The target was an ArsR family transcriptional regulator from Eubacteriales.

Target sequence: MLREAKEVGDLLKVLSNENRLLIVCYLIKEPMNVTELNKKLDHLTQSALSQHLSILKAHKIVESNKNGLNTVYSIKDERVLKLIECLKDNYCPLDLK

Starting minibinder sequence: SNGANDTPEERREKRRIIKEMRRIAKENPDAEKILMEIIDALEAANAPVETLQDALKFLQALQKIRKRAEAQ

This is the structural model for those sequences.
Amino acid sequence: MLREAKEVGDLLKVLSNENRLLIVCYLIKEPMNVTELNKKLDHLTQSALSQHLSILKAHKIVESNKNGLNTVYSIKDERVLKLIECLKDNYCPLDLK
Amino acid sequence: SNGANDTPEERREKRRIIKEMRRIAKENPDAEKILMEIIDALEAANAPVETLQDALKFLQALQKIRKRAEAQ
């Protein structure tokens, strides 16, 4: 099997979680810290949100950077950026306009 | 080639998964083109069943996000 198909599958597996998709939707618009994201994703506990961010970071889909006292998350994976930009108007929350 | 052939069971399962993914893509007209391109690429690469299952889960997650917006 081609390595590229496996890489696509692994990426899509991580993004197959509804909450991780929503996190990516918000982060493609602008970098955010956990508090800002939790205000947008208020159906999640902060613990659950932090766990999803950890998974996204471990798969190098997002990265985190210190900005003063806050840790700010942003999209790192260019393939994810391209994919979600194509889909965002149909799948991401409308308040992202 | 004869060394990497799918079993009949694997071919049937792949066809079932691809059919379901295409159904989901058609239910989403604005995204249909890019979703079909993803499905076509996976089929052309003869992606293993596990990879197709992961892609299907992704498409199902997209549907859940849409249905959540409709339900609330």
């Amino acid at each position: 099997m081609l390595r590229e198909a496996k890489e696509v599958g692994d990426l899509l597996k991580v993004l197959s979680n509804e909450n991780r998709l929503l996190i990516v939707c918000y982060l493609i618009k602008e970098p955010m810290n956990v508090t800002e994201l939790n205000k947008k994703l208020d159906h999640l506990t902060q613990s659950a949100l932090s766990q999803h961010l950890s998974i996204l970071k471990a798969h190098k889909i997002v990265e985190s950077n210190k900005n003063g006292l806050n840790t700010v998350y942003s999209i790192k994976d260019e393939r994810v950026l391209k994919l979600i930009e194509c889909l965002k108007d149909n799948y991401c929350p409308l308040d992202l306009k | 080639s004869n060394g990497a052939n799918d079993t009949p069971e694997e071919r049937r399962e792949k066809r079932r998964i691809i059919k379901e993914m295409r159904r989901i893509a058609k239910e989403n007209p604005d995204a249909e083109k890019i979703l079909m391109e993803i499905i076509d690429a996976l089929e052309a690469a003869n992606a293993p069943v596990e990879t197709l299952q992961d892609a299907l889960k992704f498409l199902q997650a997209l549907q859940k996000i849409r249905k959540r917006a409709e339900a609330q």

All structures and binding outcomes described here are computed predictions, with no experimental measurement behind them.

The first step, A55F, was predicted to weaken binding, and the starting sequence remained the working design. In the binder's third helix, A55 had only grazed target L12. With phenylalanine there, the binder could not be placed reliably on the target, which suggested too little room for an aromatic ring.

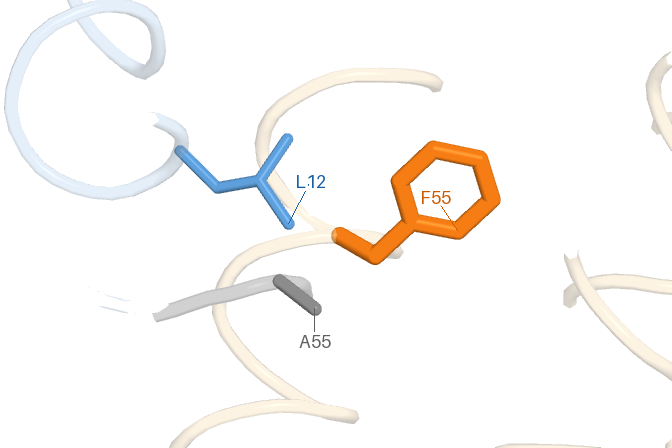
Binder change A55F beside target L12, with the old side chain in gray, the new one in orange and the target in blue. Throughout, dashed lines are the polar contacts of just the one model drawn; the text counts only contacts that most of the models share.

With R66K, predicted affinity was higher, and the change was kept. Arginine and lysine both lay against target Y91 from this third-helix position, and both carry a positive charge on a long, flexible side chain. The contacts did not explain the preference for lysine.

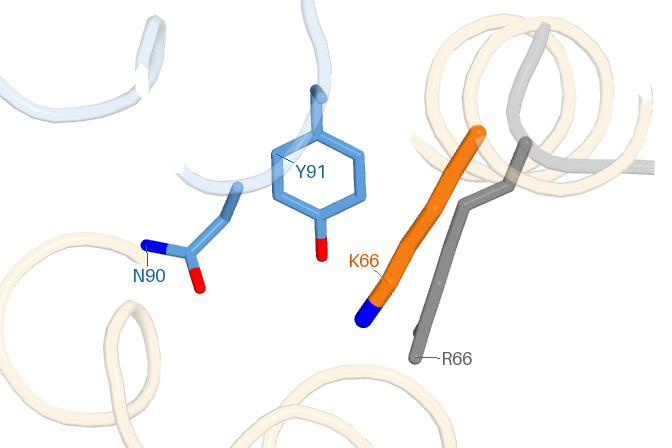
Binder change R66K with target N90 and Y91.

A47G lowered predicted affinity sharply and was discarded. Binder A47, in the loop between the second and third helices, had made only marginal contact with target A5, yet the glycine variant gave no dependable model of the complex. Glycine allows the backbone more freedom, so it may have loosened the turn that positions the two helices.

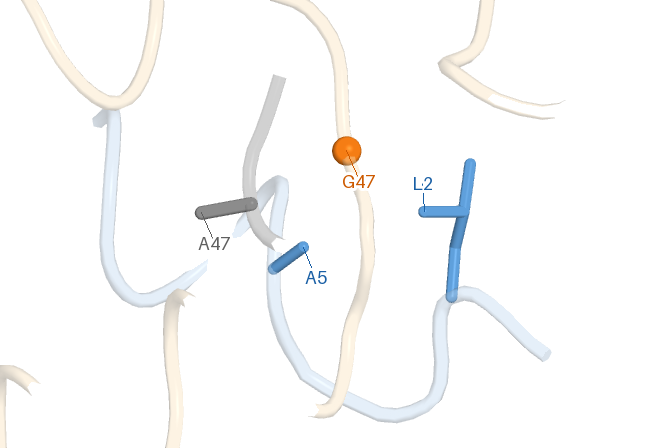
Binder change A47G with target L2 and A5.

A41L was predicted to strengthen binding greatly and entered the working design. From the second helix, alanine had made no lasting contact with the target, whereas leucine reached target E4, A5 and V8. The neighbouring binder residue L42 also gained contact with A5. The longer hydrophobic side chain probably filled a gap against the target's N-terminal helix, covering nonpolar surface that a methyl group could not reach.

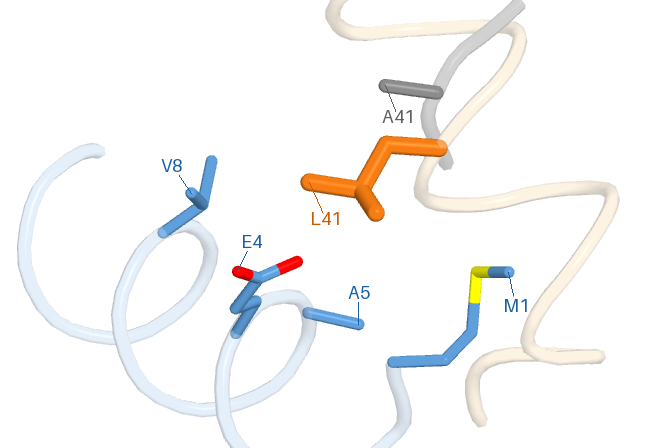
Binder change A41L with target M1, E4, A5 and V8.

The pair N28F+A61L raised predicted affinity, and both changes were carried forward. At loop position 28, the binder gave up a hydrogen bond and packing with target Y91 in exchange for a phenylalanine contact with N90. In the third helix, A61 had met only target S16, while leucine extended to N17, E18 and L21 as well.

Elsewhere, binder F58 traded its packing against target S16 for a backbone hydrogen bond, and binder D54 came close to the like-charged target D10. Binder L41 and L62 lost contact with target V8 and L21, respectively. The wider reach of L61 offered a plausible explanation for the gain, but neither change was tested alone.

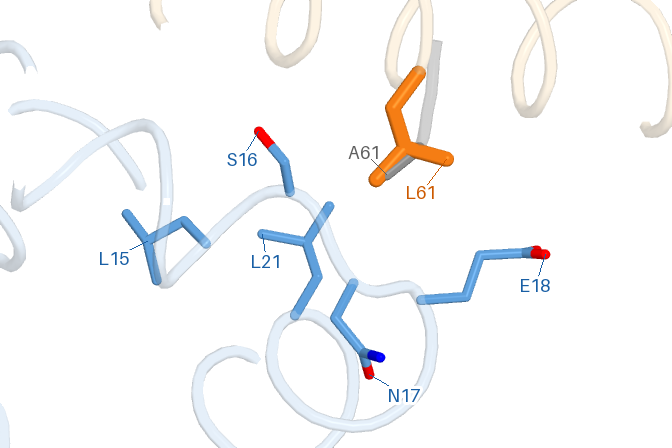
Binder change A61L with target L15, S16, N17, E18 and L21.

Predicted affinity was far lower after L35P, which was not retained. Binder L35 had lightly touched target L83; proline held no persistent contact, and binder L41 lost its contact with target A5. Because proline lacks the amide hydrogen needed for helical hydrogen bonding, distortion of the second helix seemed a likelier cause than the loss of so light a contact with L83.

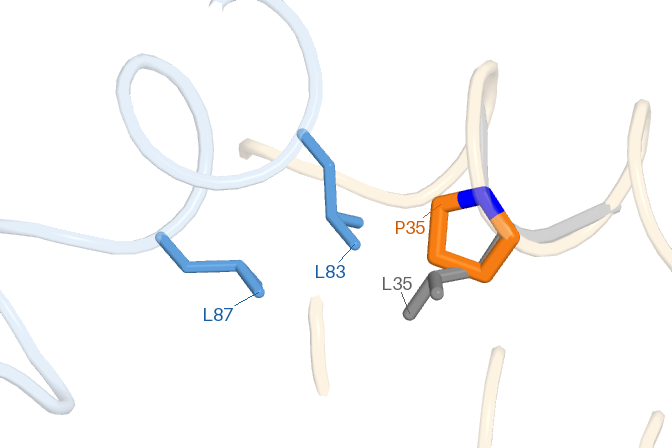
Binder change L35P with target L83 and L87.

L41Y+A55I was predicted to weaken binding severely, leaving the working design as it was. Where L41 had rested against target E4 and A5, tyrosine also reached R3 and formed hydrogen bonds to the backbone of R3 and E4. Isoleucine at position 55 met target V8, G9 and L12, where alanine had only brushed L12. Binder L42 and F58 gained packing with target V8 and S16, respectively, while binder A45 left target M1 and binder D54 moved away from target D10.

The added contacts therefore did not account for the outcome. Crowding at position 55 would agree with the result for A55F, although a penalty from tyrosine could not be excluded.

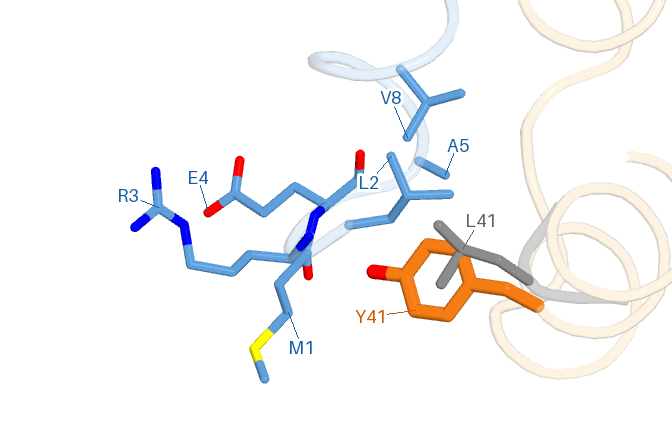
Binder change L41Y with target M1, L2, R3, E4, A5 and V8.

The next step, D30K+A44M+I65L, gave higher predicted affinity and became the working design. In the second helix, binder D30 had sat near the similarly negative target D89; lysine formed a salt bridge with that residue and lay against target C86. Position 44 stayed in slight contact with target M1, and leucine at position 65 preserved isoleucine's contacts with target E18 and Y91. Binder I38 also gained contact with target V8. Replacing repulsion with attraction was a chemically reasonable source of the gain, but its contribution was not isolated.

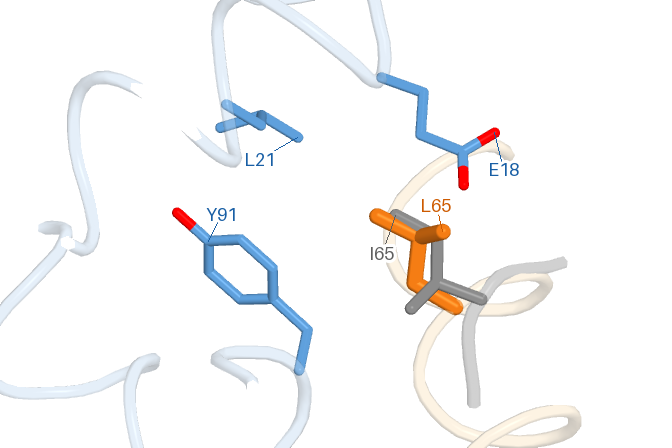
Binder change I65L with target E18, L21 and Y91.

A69S left predicted affinity essentially unchanged and was not adopted. Near the end of the third helix, alanine had grazed target N90, whereas serine made a hydrogen bond to K97, the target's last residue. A bond to a chain end may bring little net benefit, since such ends are often mobile and water competes for the same groups.

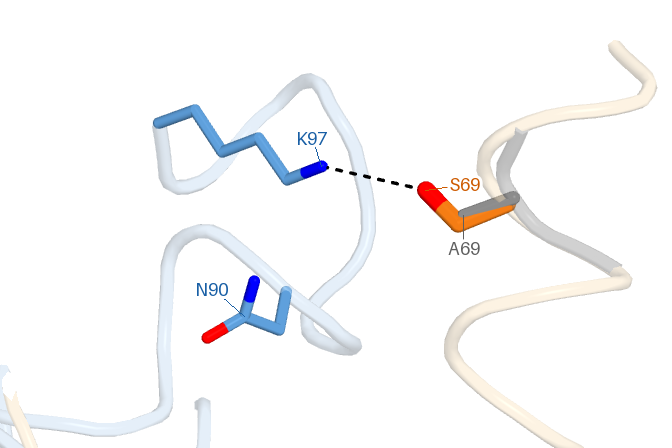
Binder change A69S with target N90 and K97.

Predicted affinity was about the same with I34M+L41F+K57S, so the working design stood. Methionine kept the contacts of binder I34 with target K82 and L83, and serine, like K57, only skirted target S16. Phenylalanine at position 41 added target M1 to E4 and A5, while contact with target V8 passed from binder I38 to L42. The changes appeared to be tolerated, though opposing effects could have cancelled.

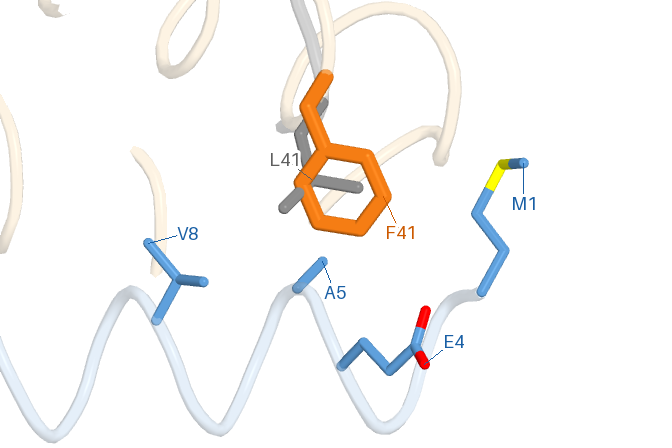
Binder change L41F with target M1, E4, A5 and V8.

I34K made no appreciable difference to predicted binding and was set aside. Lysine maintained the second-helix contacts with target K82 and L83 and added C86. Its methylene chain could presumably stand in for isoleucine while the charged tip remained in water, consistent with the apparent tolerance of methionine here.

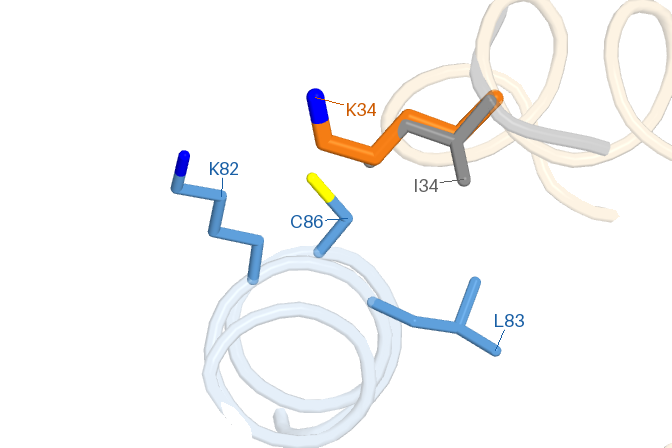
Binder change I34K with target K82, L83 and C86.

After E10I+M44A, predicted affinity held level, and neither change was kept. Position 10, in the binder's first helix, had no sustained contact with the target as either residue, and position 44 remained at the fringe of target M1. The return to alanine suggested that A44M had contributed little to the earlier gain.

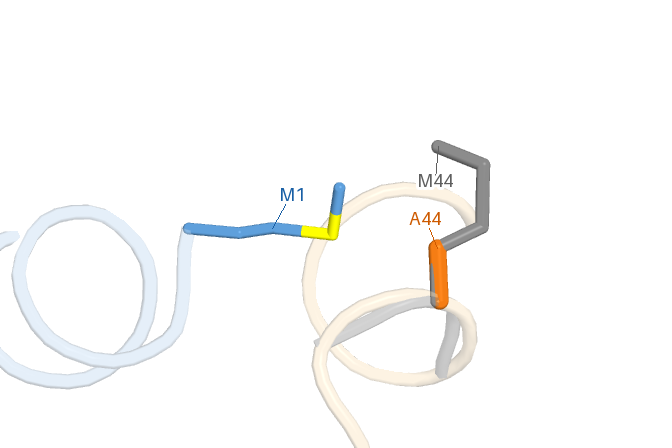
Binder change M44A with target M1.

I38V was predicted neither to strengthen nor to weaken binding noticeably, and isoleucine stayed. Although one carbon smaller, valine still met target V8 from the second helix, and binder M44 settled more closely against target M1. Either branched hydrophobic residue seemed sufficient here.

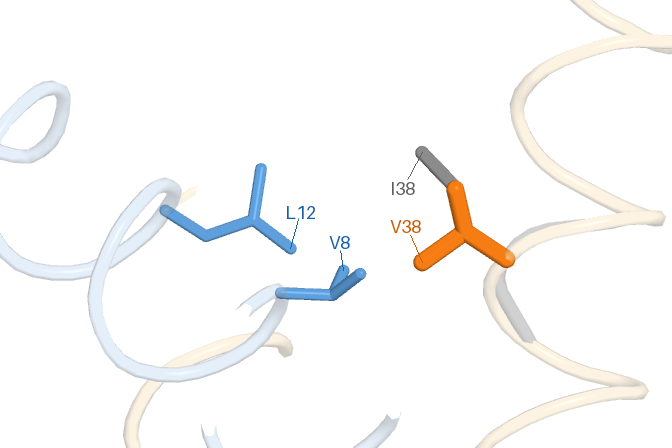
Binder change I38V with target V8 and L12.

The combination L35D+I38L+L65V gave much lower predicted affinity and was rejected. Binder L35 had contacted target L83, binder I38 target V8, and binder L65 target E18 and Y91, but the variant yielded no trustworthy bound arrangement for comparison. Placing aspartate against a nonpolar surface was a likely cost, since burying a charge strips it of water. The altered shape at position 38 or the shorter reach at position 65 could also have contributed.

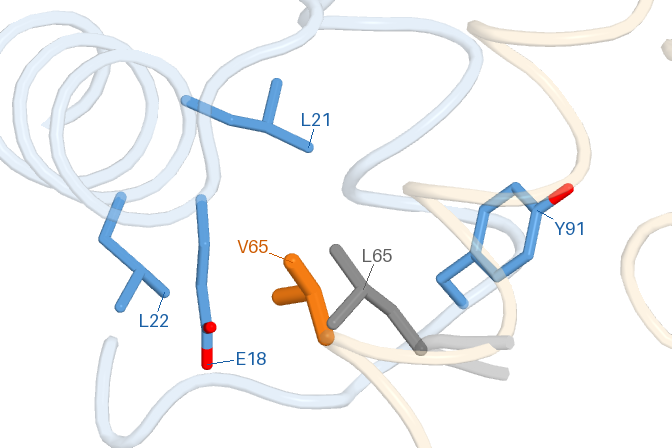
Binder change L65V with target E18, L21, L22 and Y91.

On its own, L41F left predicted affinity much as it was, and leucine was retained. The ring contacted target M1 and V8 in addition to E4 and A5, and binder L42 again replaced I38 against V8. Leucine had apparently already secured most of the benefit available from hydrophobic bulk at this position.

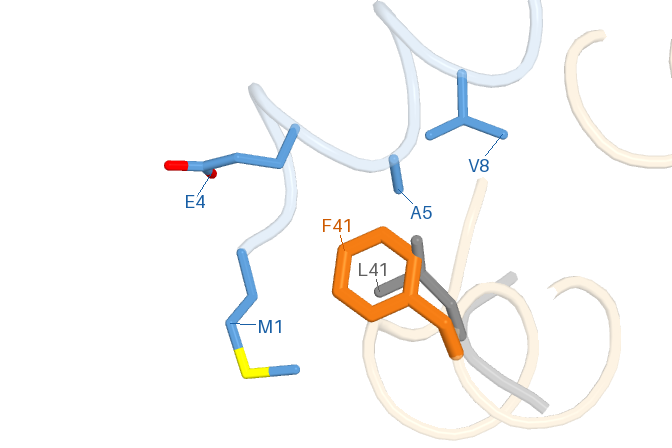
Binder change L41F beside target M1, E4, A5 and V8.

For I34W+L42I+A55L, predicted affinity was far lower, and the changes were dropped. Tryptophan lost the contacts of binder I34 with target K82 and L83, and isoleucine at position 42 only brushed target A5, which leucine had met closely. Leucine at position 55 pressed against target L12, where alanine had scarcely reached. Binder L41 gained target M1, while binder P48 and D54 drew away from target K6 and D10, respectively. Enlarging position 55 again coincided with a loss, possibly by holding the surfaces apart, but the other changes may have shared responsibility.

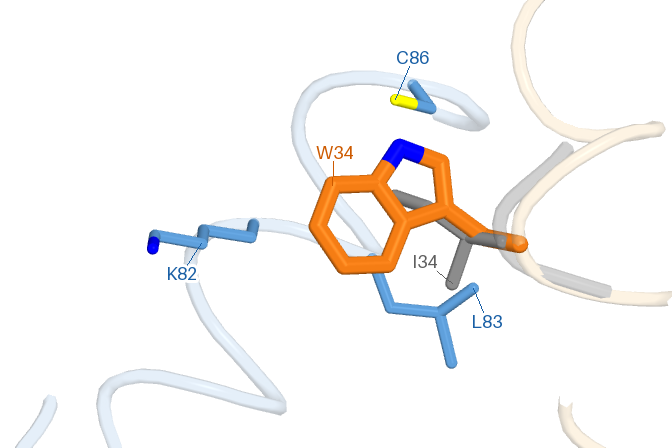
Binder change I34W with target K82, L83 and C86.

K57A had little effect on predicted affinity and was not carried forward. Both side chains made only glancing contact with target S16. Together with the earlier serine variant, this suggested that neither length nor charge mattered much at this third-helix position.

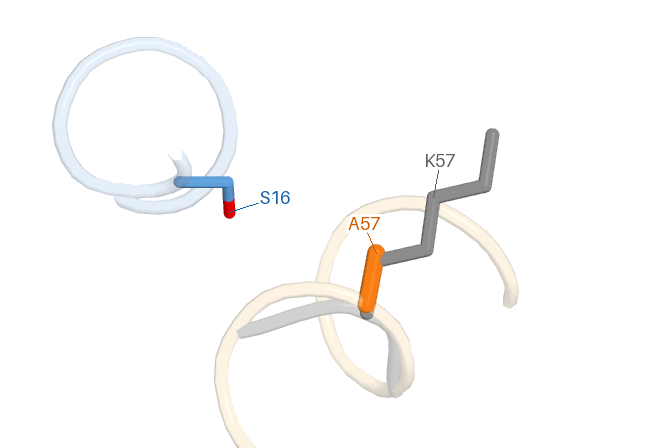
Binder change K57A with target S16.

L65K was predicted to weaken binding, so leucine remained. Lysine kept the contact with target Y91 but lost that with E18, forming no salt bridge despite the opposite charges. Binder L61 also lost contact with target L21. The site seemed better served by a compact nonpolar side chain than by a flexible, charged one.

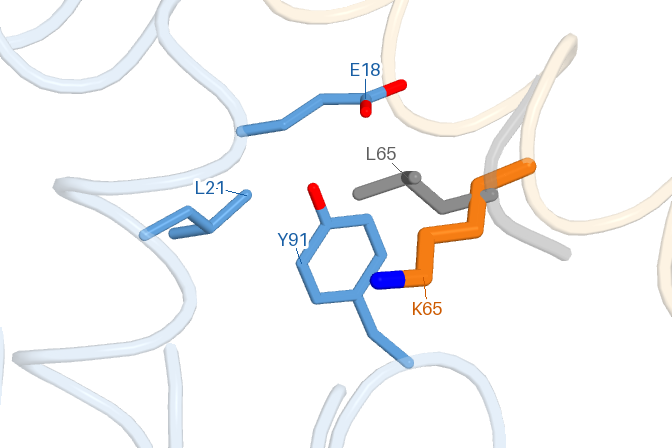
Binder change L65K with target E18, L21 and Y91.

The best design overall carried N28F+D30K+A41L+A44M+A61L+I65L+R66K. Its predicted affinity was far higher than that of the starting design, and its interface was modelled with confidence.

Final sequence: SNGANDTPEERREKRRIIKEMRRIAKEFPKAEKILMEIIDLLEMANAPVETLQDALKFLQLLQKLKKRAEAQ

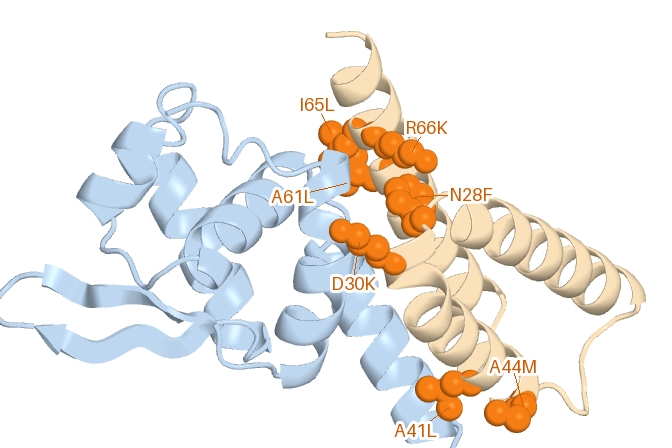
The whole final complex, with the target in pale blue, the binder in pale orange and the side chains that differ from the start as orange spheres.

Taken together, the predictions favored a binder whose second and third helices presented a largely hydrophobic face. The clearest preference was for leucine or phenylalanine over alanine at position 41, which, with binder I38 and L42, covered target E4, A5 and V8. Binder F28, A31, I34, L35 and L62 lined the target helix running through K82 to N90. Binder F58 bridged target L12, L15, L21 and L83, while leucines at positions 61 and 65 covered target S16 to E18, L21 and Y91. Around this face, the favored design paired binder K30 with target D89 and binder R68 with target E18, and lysine was preferred to arginine at position 66. Several of these residues, including F58 and R68, were supported only by their modelled contacts.

Binder positions 34, 38, 44 and 57 accepted some variation. The predictions argued for keeping position 55 small and for avoiding glycine at position 47, lysine at position 65, and proline, and probably aspartate, at position 35.